Changing a nanobody against the antitoxin HicB

The target is the antitoxin HicB from Rothia dentocariosa.

Target sequence: MSIPREELYTYRVEWSEEDQEFVGTVAEFPSLSCLADSSLDALSGIQQVVLQAIGILGEEGKPVPEPYRLRQEPPTHSQDRFFGW

Starting nanobody, numbered sequentially along the chain: QVQLVESGGGLVQAGDSLRLSCAASGRTSSIRPMGWFRQALGKEREFVAVIRWSGGSTYYTDSVKGRFTISRDNAKNTVYLQMNSLKPEDTAVYYCARTNKNIGPFYAYAPFYNYWGQGTQVTVSS

All structures and binding effects here are computed rather than measured, and may be mistaken.

The first step changes the nanobody by Gly55Asp in CDR2 and Pro111Thr in CDR3. Gly55 has no lasting contact with the target, and Pro111 only grazes target Gln52. The result is a predicted gain, and this becomes the working design. Thr111 hydrogen-bonds to Gln52 while Asp55 stays unengaged, so the new hydroxyl is the likelier contributor.

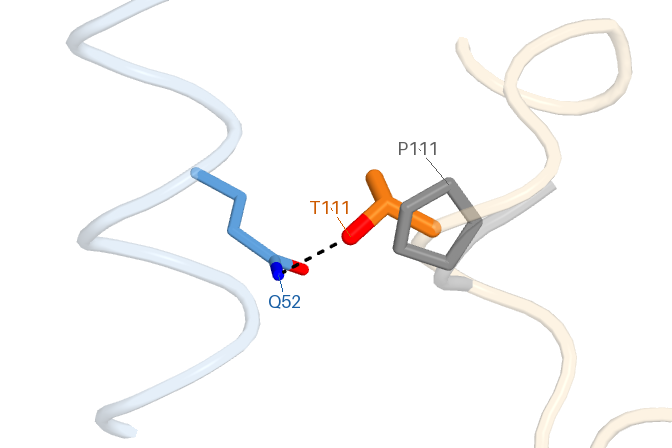
Pro111Thr beside target Gln52, with the old side chain gray, the new one orange and the target blue. Throughout, dashed lines are the polar contacts of just the one model drawn; the text goes by what most predictions agree on, which may be fewer bonds.

Next come Gly104Pro and Asn114Asp in CDR3. Gly104 brushes target Ser31 and Leu32, and Asn114 makes no stable contact. The pair ranks better and is kept. The binder's Pro104 backbone and Asn102 now hydrogen-bond to Ser31, and its Ile103 meets Leu32, although its Asn100 loses a bond to target Leu35. Proline may stiffen the loop in a shape that fits.

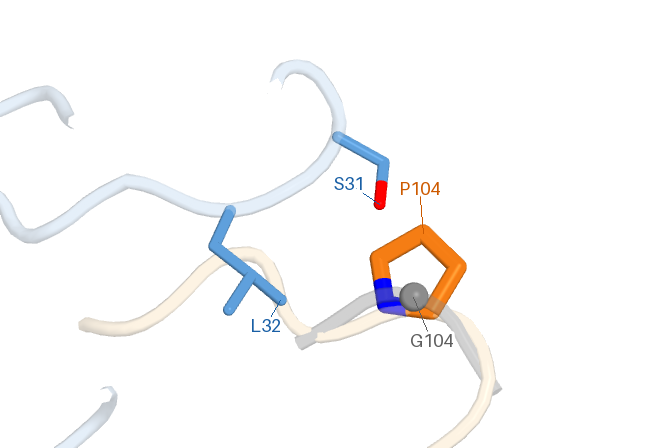
Gly104Pro with target Ser31 and Leu32.

Asn100Ile and Phe106Tyr follow. Asn100 pairs backbone to backbone with target Leu35, while Phe106 lies against target Leu32, Ala53, Ile56 and Leu57. Predicted affinity falls sharply, and both changes are dropped. The variant cannot be placed reliably on the target. A hydroxyl would be costly to bury in so nonpolar a patch, but the isoleucine may also be responsible.

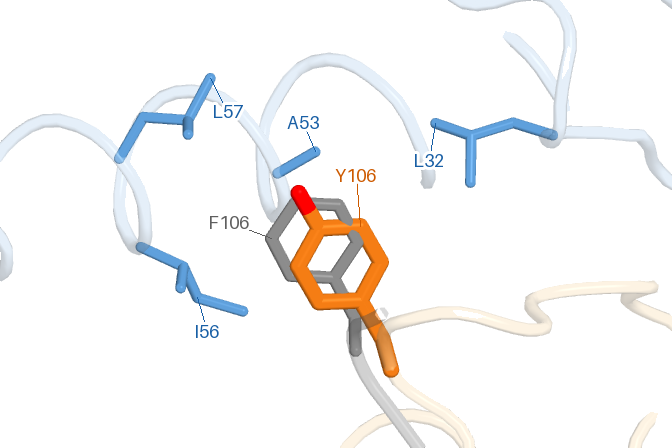
Phe106Tyr with target Leu32, Ala53, Ile56 and Leu57.

Arg32Thr in CDR1 is tried with Tyr109Trp in CDR3. Arg32 rests on target Leu35, and Tyr109 touches target Ile56 and hydrogen-bonds to target Glu60. The variant ranks far worse and is set aside. Thr32 scarcely reaches Leu35, and Trp109 keeps Ile56 without the Glu60 bond. The binder's Asn100 regains its bond to Leu35 as its Asn102 loses the one to target Ser31. Threonine's shorter reach may contribute to the loss.

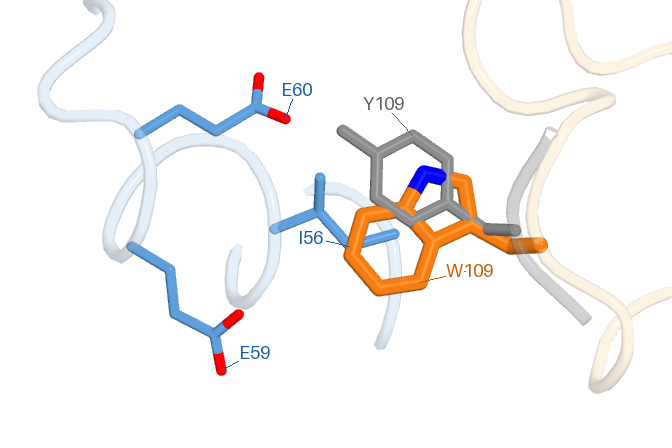
Tyr109Trp near target Ile56, Glu59 and Glu60.

The next step combines Ser30His and Thr111Val. Ser30, in CDR1, skims target Glu21, and Thr111 both touches and hydrogen-bonds to target Gln52. Predicted affinity rises, and both enter the working design. His30 lies against Glu21 and hydrogen-bonds to it and to the backbone of target Asp19. Val111 still touches Gln52, which suggests that threonine's hydrogen bond is dispensable.

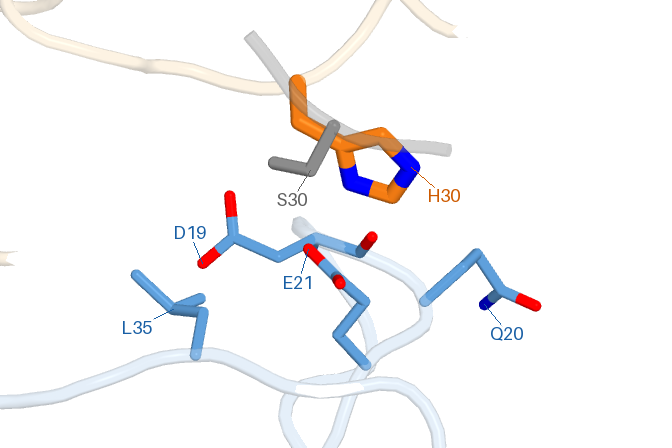
Ser30His among target Asp19, Gln20, Glu21 and Leu35.

Arg32Trp comes with Tyr109Phe. Arg32 now forms a salt bridge with target Glu21 besides touching Leu35, and Tyr109 still engages target Ile56 and Glu60. Together they are expected to hurt, so neither stays. Trp32 offers Glu21 only a neutral hydrogen bond, Phe109 lacks the hydroxyl for Glu60, and the binder's His30 no longer lies against Glu21. Any of these losses could matter.

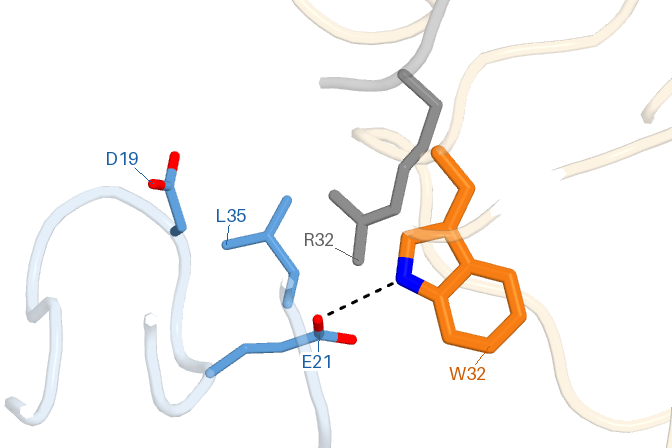
Arg32Trp with target Asp19, Glu21 and Leu35.

Arg32Lys is then paired with Tyr109Phe, starting from the same contacts. This too is a predicted loss and is discarded. Lys32 preserves the salt bridge to target Glu21 but leaves target Leu35, and the binder's Ile31 gains contact with target Asp19 and Leu35. The Glu60 bond and the packing of binder His30 disappear again. Keeping the positive charge does not rescue the pair, though the shared Phe109 prevents a clean reading.

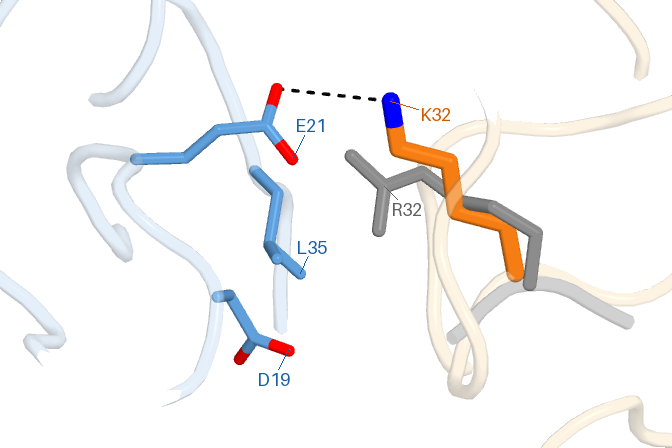
Arg32Lys with target Asp19, Glu21 and Leu35.

Lys101Asn and Asn102Gly alter neighbors in CDR3. Lys101 lies against target Cys34 and Val49, and Asn102 pairs its backbone with that of target Ser33. A large predicted loss rules them out. Asn101 shifts to target Leu32 and Ser33, Gly102 disengages, and the binder's Asn100 loses its backbone bond to target Leu35. A shorter side chain beside a flexible glycine probably disturbs the loop's alignment with the target strand.

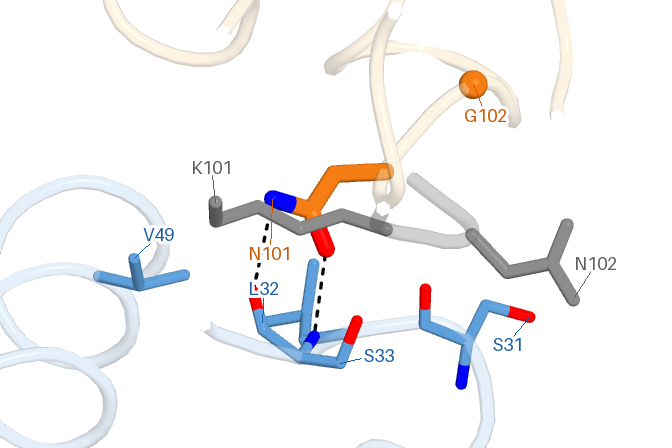
Lys101Asn and Asn102Gly near target Ser31, Leu32, Ser33 and Val49, with the old binder laid onto the new pose.

Arg27Asp in CDR1 accompanies Pro104Ile. Arg27 makes a salt bridge with target Asp37, and Pro104 sits against target Ser31. The variant is expected to be a much weaker binder and is not kept. Asp27 finds no lasting partner, and although the Ile104 backbone bonds to Ser31, the binder's Ile103 leaves target Leu32. Reversing a charge beside an acidic residue is a plausible cause, as is loosening the loop.

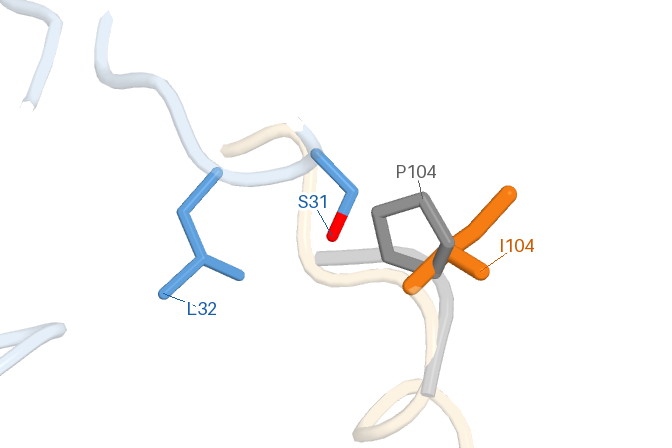
Pro104Ile beside target Ser31 and Leu32.

His30Asp and Pro33Ala both fall in CDR1. His30 hydrogen-bonds to target Asp19 and Glu21, whereas Pro33 has no persistent contact. The variant ranks better and becomes the working design. Asp30 lies against target Glu21 and Leu35. Glu21 trades its salt bridge with binder Arg32 for one with binder Arg27 and gains a hydrogen bond from binder Ser29. An added acid hardly suits this acidic surface, so the benefit may come from rearranging the loop.

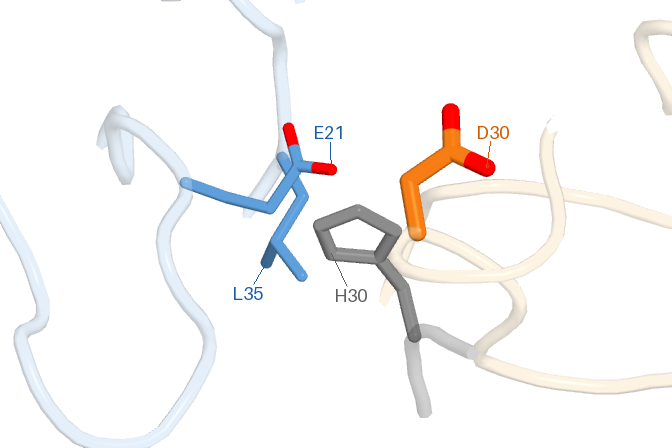
His30Asp near target Glu21 and Leu35, with the old binder laid onto the new pose.

Asn102Leu and Phe112Trp are next. Asn102 hydrogen-bonds to target Ser33, and Phe112 covers Val49, Gln52 and Ile56 on the target helix. Predicted affinity falls steeply, and the working design stands. No dependable binding arrangement emerges. The larger indole may not fit against the helix, though its effect cannot be separated from the leucine's.

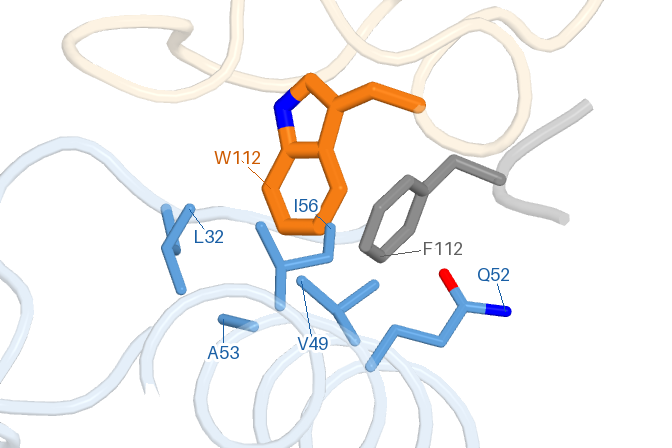
Phe112Trp with target Leu32, Val49, Gln52, Ala53 and Ile56.

Another step joins Ile103Met to Phe112Ser. Ile103 touches target Leu32 and Val49, next to the helix surface under Phe112. The pair ranks far worse and is dropped. Met103 retains both partners, but Ser112 only grazes target Gln52 and Ile56, and some CDR1 contacts fade. Removing the ring from a hydrophobic surface is the likelier cause.

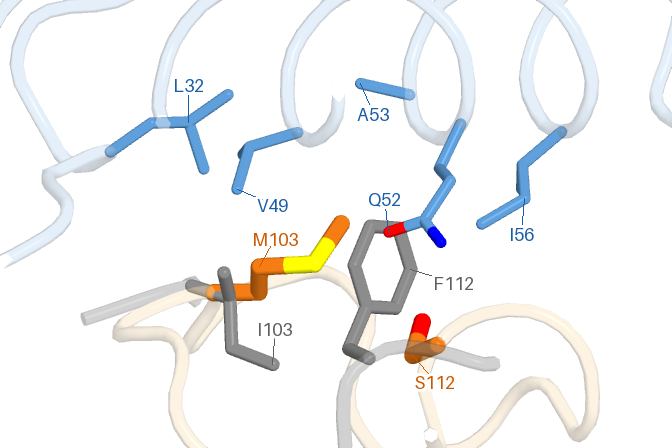
Ile103Met and Phe112Ser with target Leu32, Val49, Gln52, Ala53 and Ile56.

Arg27Trp and Arg32Phe exchange charges for rings. Arg27 bridges to target Glu21 and Asp37, while Arg32 now bridges to target Asp19 and touches Leu35. The predicted loss is large, and both arginines stay. Trp27 disengages, Phe32 keeps only Leu35, and the binder's Asp30 sits near the like charge of Glu21. The arginines appear to balance an otherwise repulsive cluster of acids.

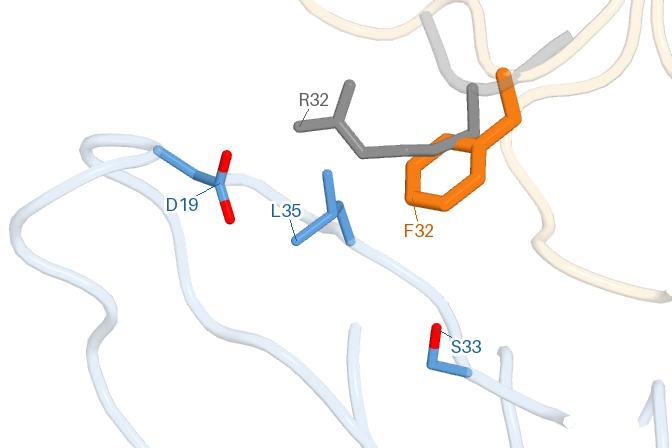
Arg32Phe near target Asp19, Ser33 and Leu35.

Asn102Glu is combined with Tyr109Gln. Asn102 bonds to target Ser33, and Tyr109 spans target Ile56 and Glu60. Predicted affinity is essentially unchanged, and the working design is retained. Glu102 preserves the backbone pairing, and Gln109 touches Ile56 without bonding to Glu60. Unless the changes offset each other, neither original side chain is essential, which points toward Arg32 in the earlier steps that changed it with Tyr109.

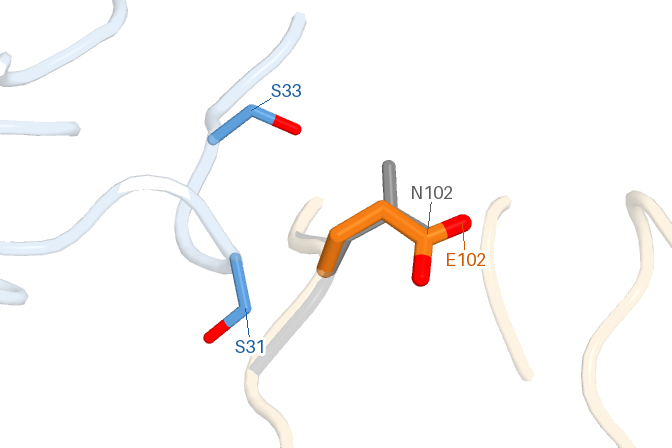
Asn102Glu beside target Ser31 and Ser33.

Phe106Met and Phe112Leu replace rings that share target Ile56, with Phe106 extending to target Leu32, Ala53 and Leu57, and Phe112 to target Val49 and Gln52. The pair is expected to hurt badly and is rejected. The complex has no well-defined predicted structure. Hydrophobicity alone seems insufficient, and at least one site may need the flat phenyl shape.

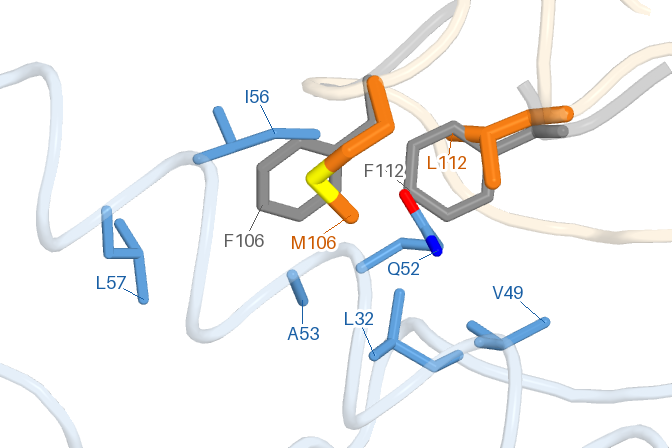
Phe106Met and Phe112Leu with target Leu32, Val49, Gln52, Ala53, Ile56 and Leu57.

Asn102His and Phe112Met revisit the pairing with target Ser33 and the packing on target Val49, Gln52 and Ile56. The variant ranks far worse and is left behind. His102 holds the backbone bond, but Met112 touches only target Gln52 and Ala53, and the binder's Pro104 loses its packing against target Ser31. Uncovering Val49 and Ile56 probably explains much of the decline.

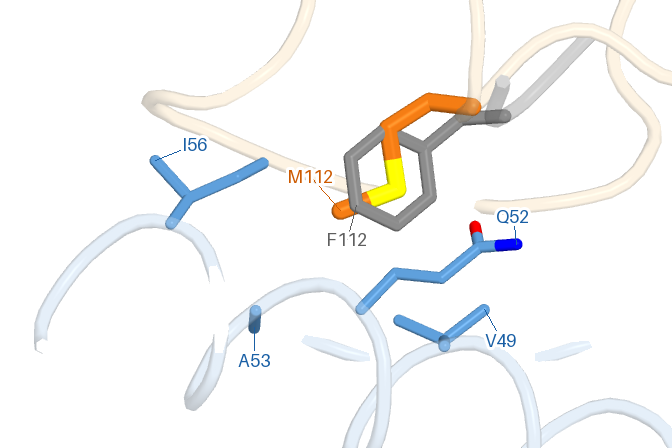
Phe112Met against target Val49, Gln52, Ala53 and Ile56.

Ser29Thr and Asp30Tyr return to CDR1. Ser29 touches and hydrogen-bonds to target Glu21, and Asp30 contacts target Glu21 and Leu35. The result is expected to be a weaker binder and is not adopted. Thr29 keeps only the hydrogen bond, and Tyr30 only the Glu21 contact. These bulkier residues may seat the loop less snugly.

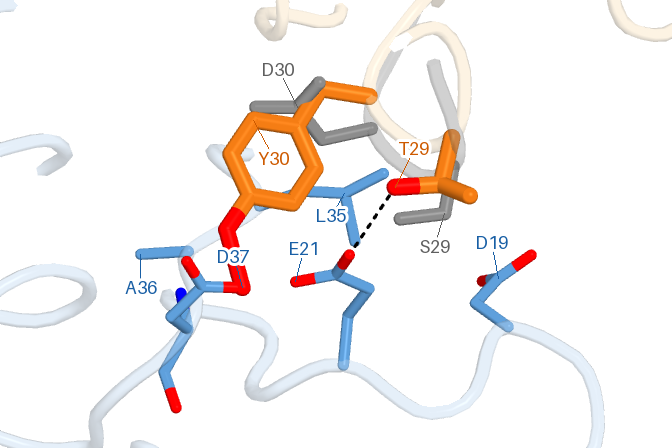
Ser29Thr and Asp30Tyr near target Asp19, Glu21, Leu35, Ala36 and Asp37.

Lys101Arg is tried with Phe106Pro. Lys101 rests on target Cys34 and Val49, and Phe106 on target Leu32, Ala53, Ile56 and Leu57. Predicted affinity falls heavily, and both are discarded. The variant's position on the target is uncertain. Proline removes the aromatic ring and constrains the backbone, making it a natural suspect, but arginine may contribute.

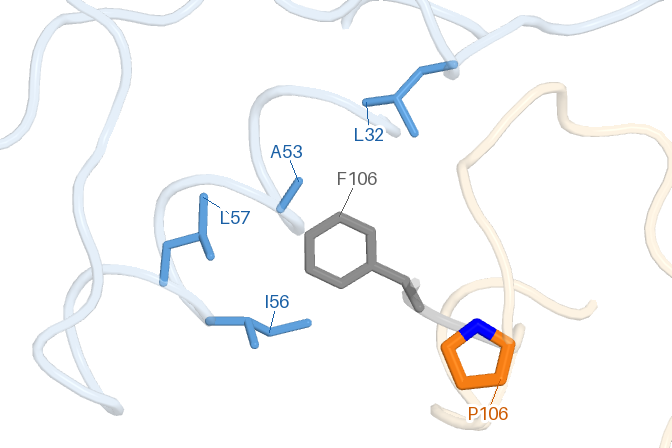
Phe106Pro near target Leu32, Ala53, Ile56 and Leu57, with the variant laid onto the earlier design's pose.

Lys101Arg also appears with Tyr109Asn, where Lys101 touches target Cys34 and Val49 and Tyr109 engages target Ile56 and Glu60. A large predicted loss leaves the working design as it is. Arg101 keeps lysine's partners and Asn109 keeps Ile56, but the Glu60 bond goes, as do the bonds from binder Asn100 to target Leu35 and binder Ser29 to target Glu21. Since glutamine seems tolerated at 109, the bulkier arginine may be nudging the loop off the strand.

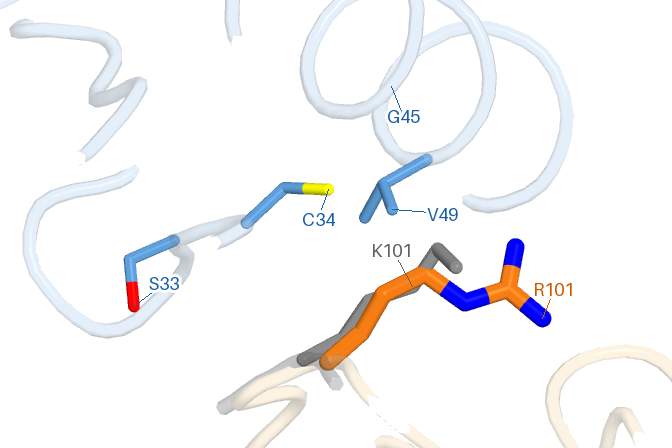
Lys101Arg with target Ser33, Cys34, Gly45 and Val49.

The best design overall comes from the His30Asp and Pro33Ala step and ranks far better than the start. It carries Ser30Asp, Pro33Ala, Gly55Asp, Gly104Pro, Pro111Val and Asn114Asp.

Final sequence: QVQLVESGGGLVQAGDSLRLSCAASGRTSDIRAMGWFRQALGKEREFVAVIRWSDGSTYYTDSVKGRFTISRDNAKNTVYLQMNSLKPEDTAVYYCARTNKNIPPFYAYAVFYDYWGQGTQVTVSS

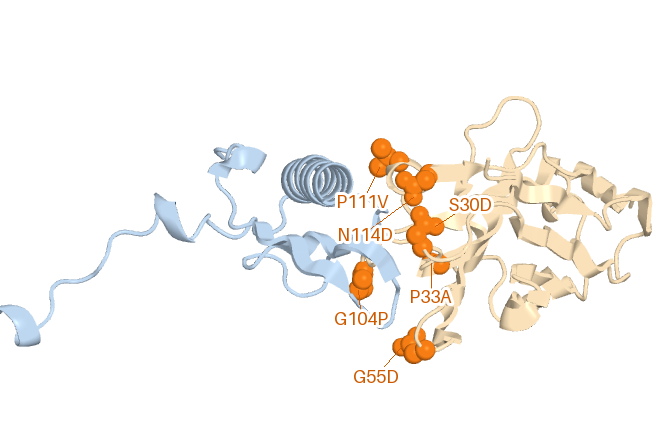
The final complex, with the target pale blue, the binder pale orange and side chains that differ from the start as orange spheres.

Because every change comes paired with another, individual preferences remain inferences. The predictions favor phenylalanine at binder positions 106 and 112, covering the hydrophobic surface of target Leu32 and the helix from Val49 to Leu57. They also favor a CDR3 whose backbone at 100 and 102 pairs with target Leu35 and Ser33, with lysine at 101, a hydrophobic residue at 103 and proline at 104. In CDR1, they favor arginines at 27 and 32 facing target Asp19, Glu21 and Asp37, with compact residues at binder positions 29 and 30. The binder's side chains at 102, 109 and 111 appear to allow some variation. The predictions argue against replacing either phenylalanine, even with a close relative, against removing the arginines, and against changes that pull CDR3 away from the target strand.